The starting design is an 80-residue, three-helix minibinder facing a polyketide cyclase from Pseudomonadota, possibly one domain of that protein. Every structure and outcome here is predicted by a model rather than measured.

Target sequence: MTNKEIALDFFKECEEGKGWAGCQEYCAPDATFSCQAEALEGVDTLEAYTDWMQGLYEYMPNAGYETKSISTNEDVSHVSVYAVFTGTHTHEGGPVPPTGKSVRTDYVYVMELSGGRISHLTKIWNSAEAFKQAGWVD

Starting binder: DDERREARRLMELLRAFAQIFAHRFRRSRRRGGRDDEDLREFAARFRRVIRRALRSSNPRARRLARRVERQLRRMMRALR

Modelled complex:
Amino acid sequence: MTNKEIALDFFKECEEGKGWAGCQEYCAPDATFSCQAEALEGVDTLEAYTDWMQGLYEYMPNAGYETKSISTNEDVSHVSVYAVFTGTHTHEGGPVPPTGKSVRTDYVYVMELSGGRISHLTKIWNSAEAFKQAGWVD
Amino acid sequence: DDERREARRLMELLRAFAQIFAHRFRRSRRRGGRDDEDLREFAARFRRVIRRALRSSNPRARRLARRVERQLRRMMRALR
Repeated sequence: MTNKEIALDFFKECEEGKGWAGCQEYCAPDATFSCQAEALEGVDTLEAYTDWMQGLYEYMPNAGYETKSISTNEDVSHVSVYAVFTGTHTHEGGPVPPTGKSVRTDYVYVMELSGGRISHLTKIWNSAEAFKQAGWVD
Repeated sequence: DDERREARRLMELLRAFAQIFAHRFRRSRRRGGRDDEDLREFAARFRRVIRRALRSSNPRARRLARRVERQLRRMMRALR
């Protein structure tokens, strides 16, 4: 598989909430994660991040995404996906009772590959905007 | 396993509670304390999750719980 194919398969499994169990085949076992969003503070492994994504489906079971663009650097050691997350807070399990409100938030994955496996994911995302749309804050 | 999933979920909740509380706290200050009763109710829910995380076998969950508990205590003192 090409680096681009590996990254896109990982993206799909992760965003579908498959957790580390569904995502780990595309990743180095010690793959790392970073995101500056407050909701992801201290999440520094791909295992923890993919399981965090899986957890969202408990209270937003209709979660989904819309891919907007896919880009690479020259040697395809980095694959980037710009997408939009969608979901509605309809179920218990989150930090507040269900709000019935929908979110539609932009994000970017920048996936770095080494030896045919993802070694690091940087997520660019505004969790404050997501929380506002979800009705968790004003 | 079940313990690992529980610790992960507690940490996710702690981060979300901390972000929500901080935002609502700042809003209440701007509004002259109008939302302070709602803040106290939310803080009670937040403390319950903190207590569960403090009992976790996962050291990362315990560490996060202690950090957010300190933050919560500081902000709650400002409401008195």

The binder's first helix makes most of the contacts. Its middle lies against the target's Pro95, Phe131 and Trp136, while flanking arginines pair with the target's Glu47, Glu58 and Asp138. Each round modifies the parent, the best design so far. Replaced residues are always the binder's, and the partners they touch are the target's.

## Round 1

Phe17 rests on Pro95. Is binding lost with F17S?

Prediction: No, it is gained, and this variant becomes the parent. Ser17 only grazes Pro95, while binder His23 gains a hydrogen bond to Glu38. Removing the bulky ring may let the helix settle better.

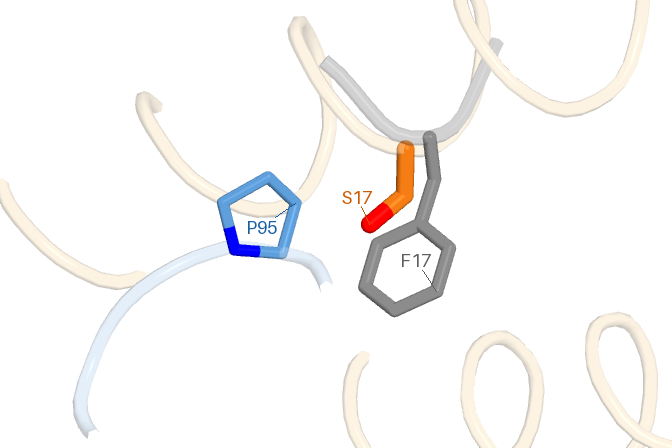
F17S beside Pro95, with the old side chain gray, the new one orange and target residues blue. Dashes in these pictures mark polar contacts in a single prediction; a bond that most other predictions lack is treated as absent in the text.

## Round 2

Glu12 packs against Trp52 and hydrogen-bonds to its backbone; Ala16 touches Pro95 and Phe131. Does the binder attach better after E12Q+A16F?

Prediction: Yes, it attaches better, and both replacements are kept. Gln12 preserves the old contacts, while Phe16 adds Ala39, Trp52, Leu56 and Trp136. Binder His23 loses its bond to Glu38. The ring plausibly fills a hydrophobic hollow, though Gln12 may also contribute.

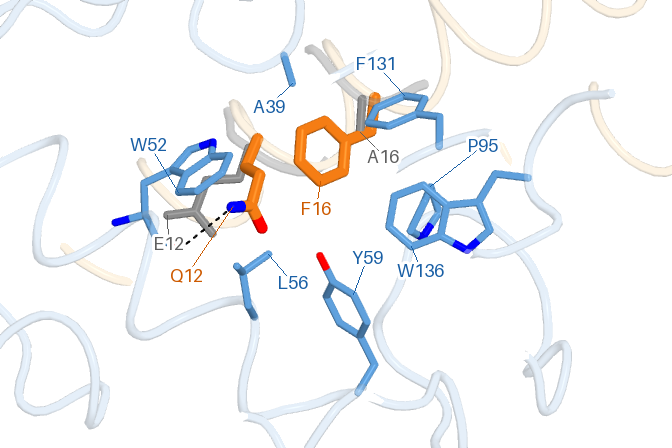
E12Q+A16F among Ala39, Trp52, Leu56, Pro95, Phe131 and Trp136.

## Round 3

Leu13 lies on Gly94 and Pro95, and Phe16 occupies the hollow. Is the interaction likely to be reinforced by L13M+F16A?

Prediction: No, it is likely undermined. Met13 merely brushes Gly93 and Gly94, and Ala16 retains only Pro95 and Phe131. Either loss of packing could be responsible.

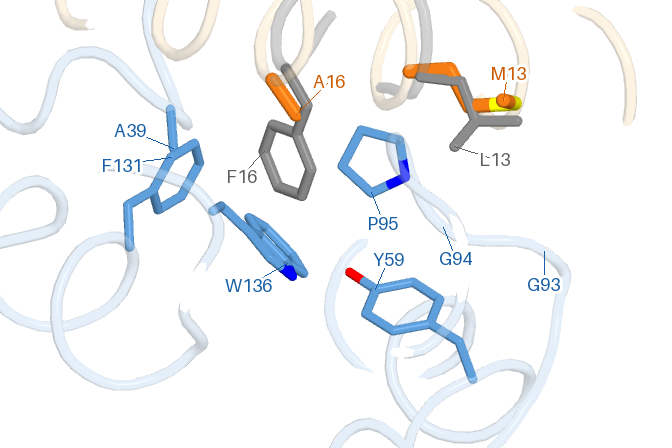
L13M+F16A near Gly94, Pro95 and Phe131.

## Round 4

Leu13 covers Gly94 and Pro95; Ile20 contacts Pro95, Val96, Phe131, Trp136 and Val137. What is the expected effect of L13A+I20M?

Prediction: Binding is expected to diminish sharply. Ala13 has no lasting contact, and binder Arg8 leaves Glu47 and Ala48. Met20 keeps the same partners, which points toward the missing leucine, although flexible methionine may also fit less snugly.

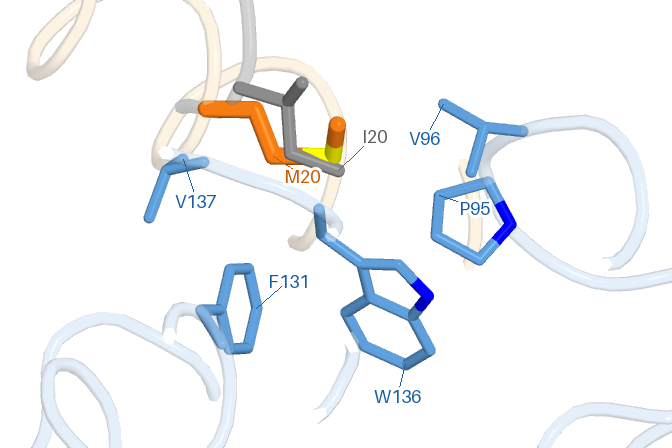
I20M against Pro95, Val96, Phe131, Trp136 and Val137.

## Round 5

Arg24 hydrogen-bonds to the Trp136 backbone, and Arg45, on the second helix, touches Pro97. Is binding lost with R24Y+R45I?

Prediction: No, it is preserved, and the parent stays. Tyr24 packs against Val137 and Asp138, bonding to the latter's backbone, while Ile45 loses contact. Gains and losses may cancel.

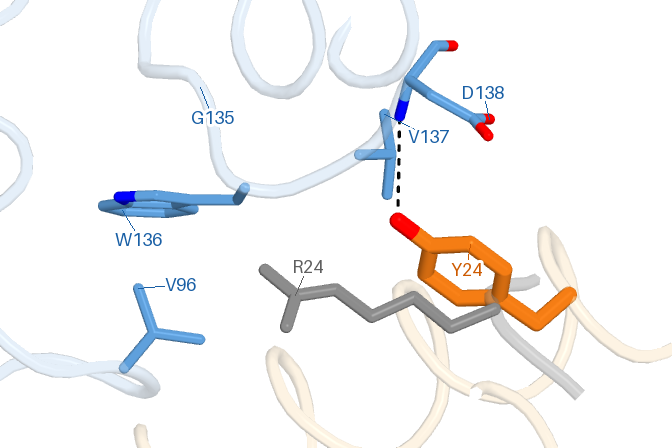
R24Y near Trp136, Val137 and Asp138.

## Round 6

Gln12 lies against Trp52 and bonds to its backbone. Does the binder attach better after Q12F?

Prediction: No, it attaches less well. Phe12 still touches Trp52 but lacks the hydrogen bond, and binder Leu13 slips off Pro95. A rigid ring may be too bulky here.

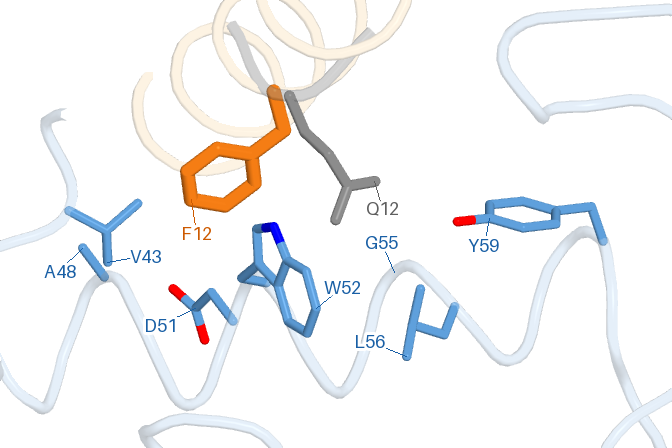
Q12F beside Trp52, Leu56 and Tyr59.

## Round 7

Phe16 fills the hollow, and Phe42, on the second helix, touches Val96. Is the interaction likely to be reinforced by F16Q+F42L?

Prediction: No, it is likely left as is, so the parent stands. Gln16 packs against only Pro95 and Phe131 but hydrogen-bonds to Tyr59, and Leu42 skims Pro95 and Val96. Binder Arg45 gains a salt bridge to Glu92 and a bond to the Gly94 backbone. These polar contacts may offset the lost packing.

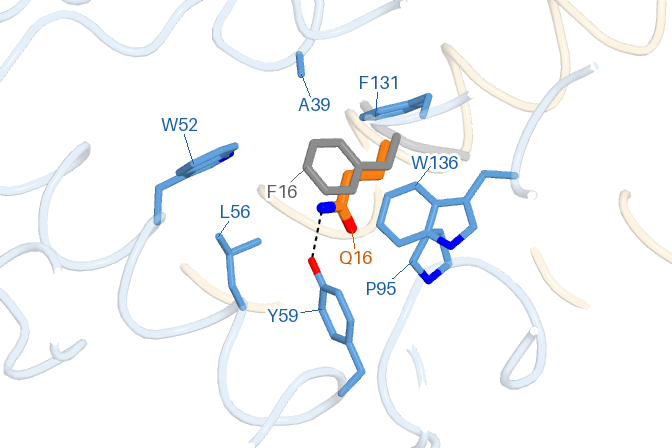
F16Q near Tyr59, Pro95 and Phe131.

## Round 8

Phe16 spans the hollow from Trp52 to Trp136, and Arg45 touches Pro97. What is the expected effect of F16I+R45V?

Prediction: Binding is expected to diminish. Ile16 misses Ala39, Trp52 and Leu56, and Val45 has no stable partner. Since losing the Arg45 contact is tolerated in round 5, the shorter reach at 16 is the likelier cause.

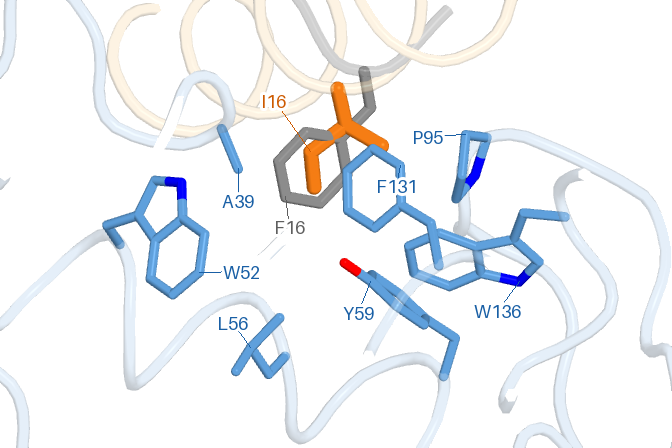
F16I among Trp52, Leu56, Pro95, Phe131 and Trp136.

## Round 9

Phe16 again sits in the hollow, with Phe42 on Val96. Is binding lost with F16L+F42A?

Prediction: Yes, it declines. Leu16 falls short of Trp52 and Leu56, and Ala42 leaves the target. Unlike glutamine, leucine offers no compensating hydrogen bond, though losing Phe42 may matter too.

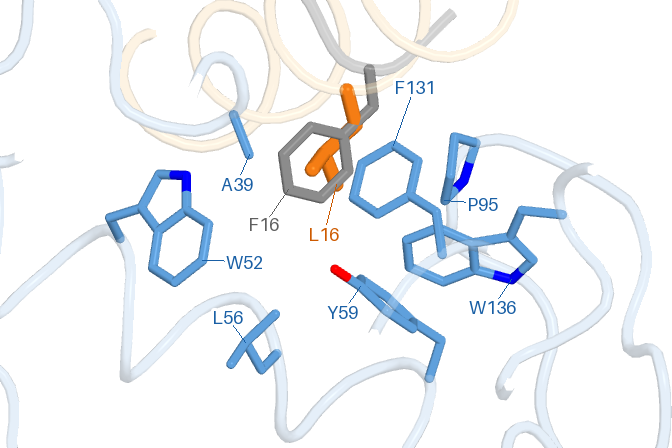
F16L among Ala39, Trp52, Leu56, Pro95 and Phe131.

## Round 10

Arg9 packs and forms a salt bridge with Glu58, and bonds to the Gly55 backbone. Does the binder attach better after R9K?

Prediction: No, about as before, and the parent stays. Lys9 keeps only the salt bridge, suggesting that the other contacts add little.

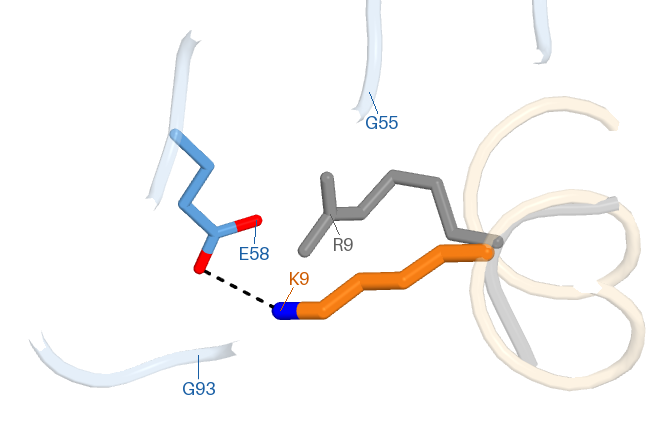
R9K near Gly55 and Glu58.

## Round 11

Glu3 has no lasting partner; Gln12 packs and bonds with Trp52. Is the interaction likely to be reinforced by E3D+Q12M?

Prediction: No, it is likely unchanged, and neither replacement is kept. Asp3 stays free, and Met12 touches Trp52 without the hydrogen bond. That bond therefore seems dispensable, and shape better explains round 6.

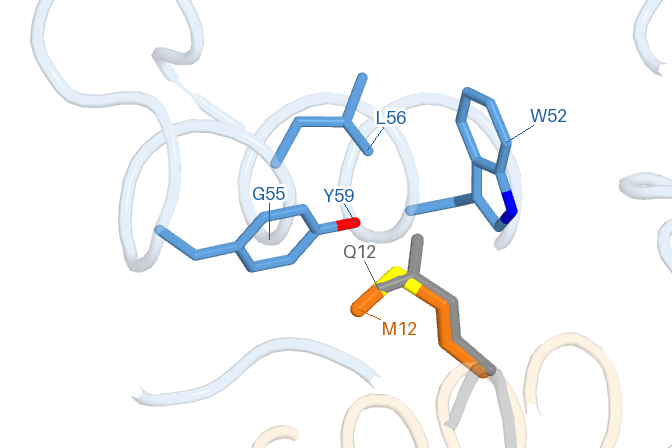
Q12M beside Trp52 and Tyr59.

## Round 12

Ile20 nestles among Pro95, Val96, Phe131, Trp136 and Val137, and His23 touches Val137. What is the expected effect of I20H+H23Y?

Prediction: Binding is expected to diminish greatly. The model finds no reliable placement for the binder, so new contacts cannot be read. Polar histidine may suit this hydrophobic patch poorly, or the larger Tyr23 may crowd it.

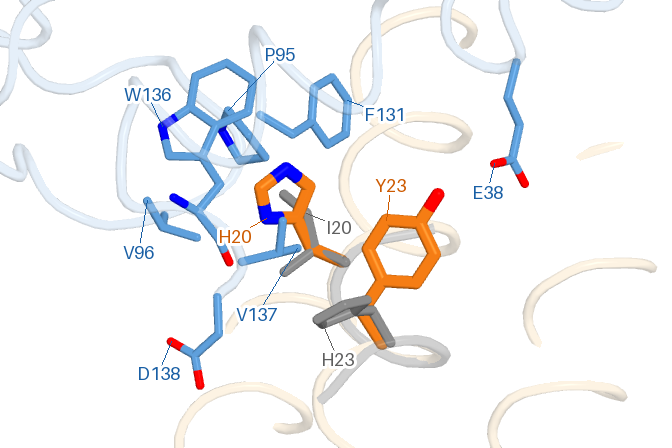
I20H+H23Y laid onto the parent's pose, near Pro95, Phe131, Trp136 and Val137.

## Round 13

Arg8 forms salt bridges with Glu47 and Asp51 and touches Ala48; Arg9 engages Gly55 and Glu58. Is binding lost with R8A+R9Q?

Prediction: No, it is gained, giving a new parent. Ala8 just reaches Asp51, Gln9 lightly touches Gly55, Glu58, Tyr59 and Gly93, and binder Gln12 gains a hydrogen bond to Tyr59. Exposed salt bridges often contribute little, and shorter side chains may let the helix seat better.

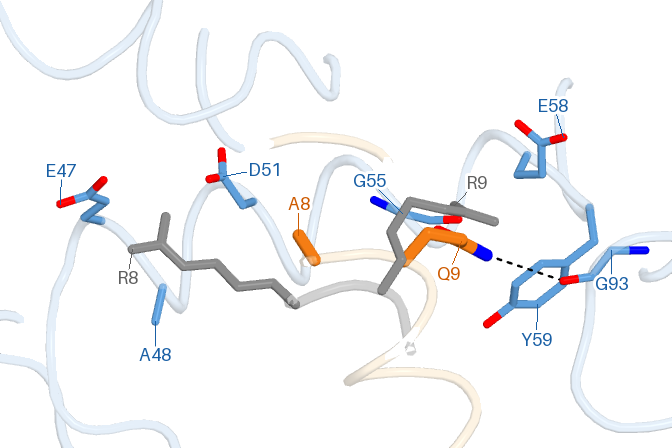
R8A+R9Q near Glu47, Asp51, Glu58 and Tyr59.

## Round 14

Arg15 bonds to the Glu41 backbone, and Arg60, on the third helix, grazes Asp44. Does the binder attach better after R15G+R60K?

Prediction: Yes, it attaches better, and both replacements carry forward. Gly15 only brushes Ala39, while Lys60 forms a salt bridge with Asp44. Binder Arg4 gains packing with Trp20 and Asp51, and binder Met11 with Gly42. Extra room at 15, the new ion pair, or both could explain it.

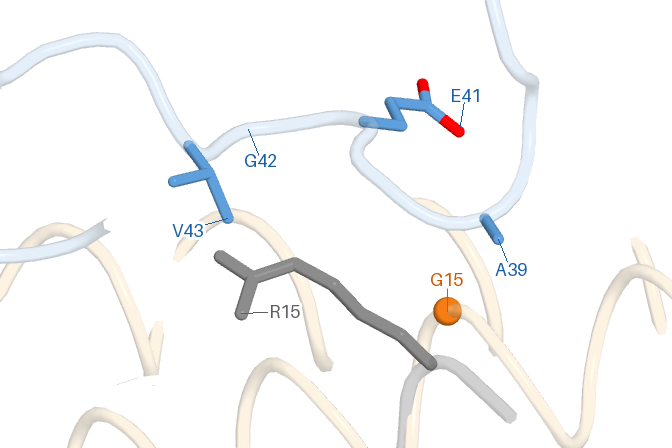
R15G beside Ala39, Glu41, Gly42 and Val43.

## Round 15

Arg27 packs against Asp138 and pairs with its charge. Is the interaction likely to be reinforced by R27K?

Prediction: No, it is likely left as is, and the parent remains. Lys27 keeps both contacts, so either basic residue seems to serve.

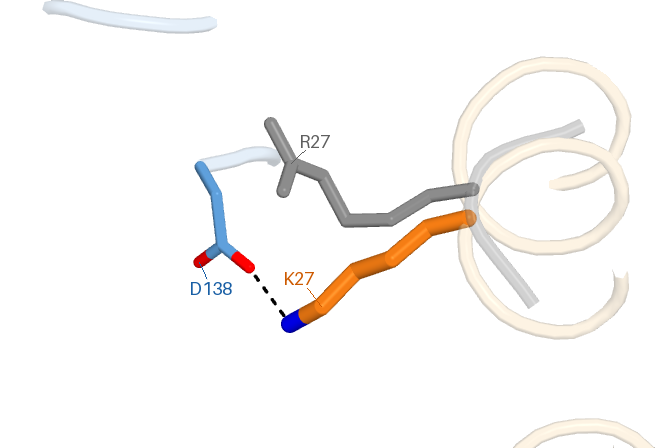
R27K beside Asp138.

## Round 16

Met11 rests on Gly42 and Val43, and Arg27 pairs with Asp138. What is the expected effect of M11L+R27K?

Prediction: No real effect is expected, so the parent stays. Leu11 touches only Val43, and Lys27 meets Asp138 without a salt bridge. Binder Arg45 picks up Val96. The lost contacts seem minor.

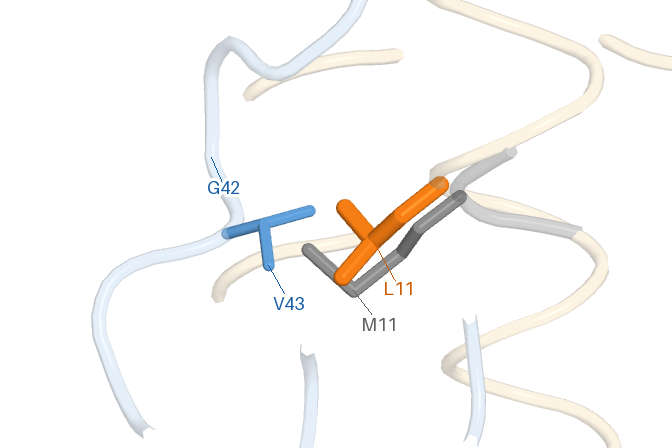
M11L near Gly42 and Val43.

## Round 17

The parent's Met11 still covers Gly42 and Val43. Is binding lost with M11L alone?

Prediction: No, it is preserved, and the parent is unchanged. Leu11 keeps both partners, while binder Arg45 gains Val96 and binder Gln19 loses Glu38. Either hydrophobic side chain appears adequate.

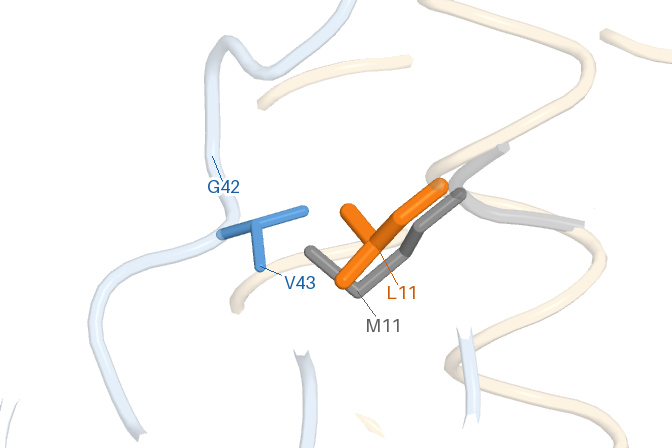
M11L on its own, beside Gly42 and Val43.

## Round 18

Neither Arg55 nor Val68 has a lasting target partner. Does the binder attach better after R55G+V68L?

Prediction: No, about as before, and neither is kept. Gly55 and Leu68 of the binder also stay off the interface, probably explaining the indifference, although binder Met11 loses Val43.

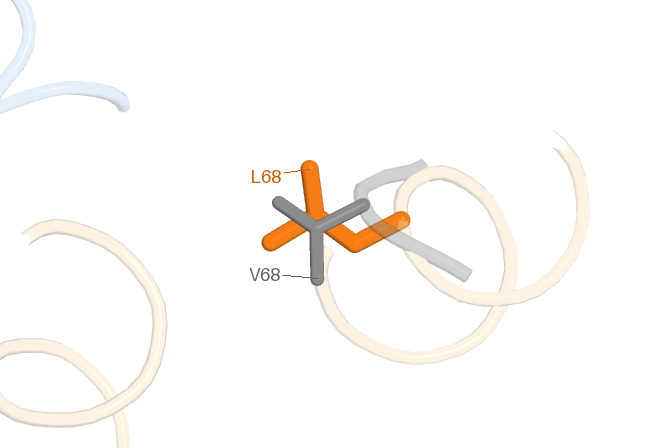
V68L, with no target residue close enough to draw.

## What the predictions favor

The best design comes from round 14 and carries R8A+R9Q+E12Q+R15G+A16F+F17S+R60K. It is predicted to bind far better than the start, with a confidently modelled interface.

Final binder: DDERREAAQLMQLLGFSAQIFAHRFRRSRRRGGRDDEDLREFAARFRRVIRRALRSSNPKARRLARRVERQLRRMMRALR

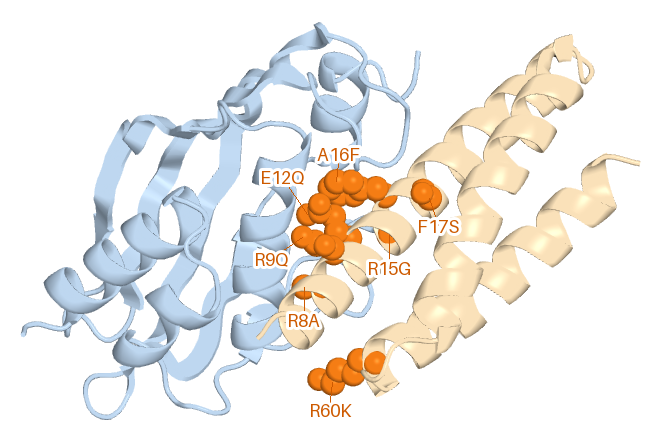
The whole final complex, with the target pale blue, the binder pale orange and side chains differing from the start as orange spheres.

The predictions favor a hydrophobic center of binder Leu13, Phe16 and Ile20 over the target's Pro95, Phe131 and Trp136. Phenylalanine at 16 also reaches target Trp52 and Leu56, and glutamine is the only alternative there to hold level, in a paired change. Binder position 12 suits a slender, flexible side chain such as glutamine or methionine.

Around this center, the predictions favor less bulk: serine at binder position 17 and, as parts of pairs, alanine at 8, glutamine at 9 and glycine at 15. Binder Gln19 bonds to target Ala39 and Ser127, though it is never varied. At the rim, basic residues at binder positions 4, 27, 60 and 67 meet target Asp51, Asp138, Asp44 and Glu41, but more salt bridges do not necessarily improve predicted binding.

The predictions argue against phenylalanine at binder position 12, aliphatic substitutes at 16, and above all the paired changes that disturb Ile20 together with Leu13 or His23.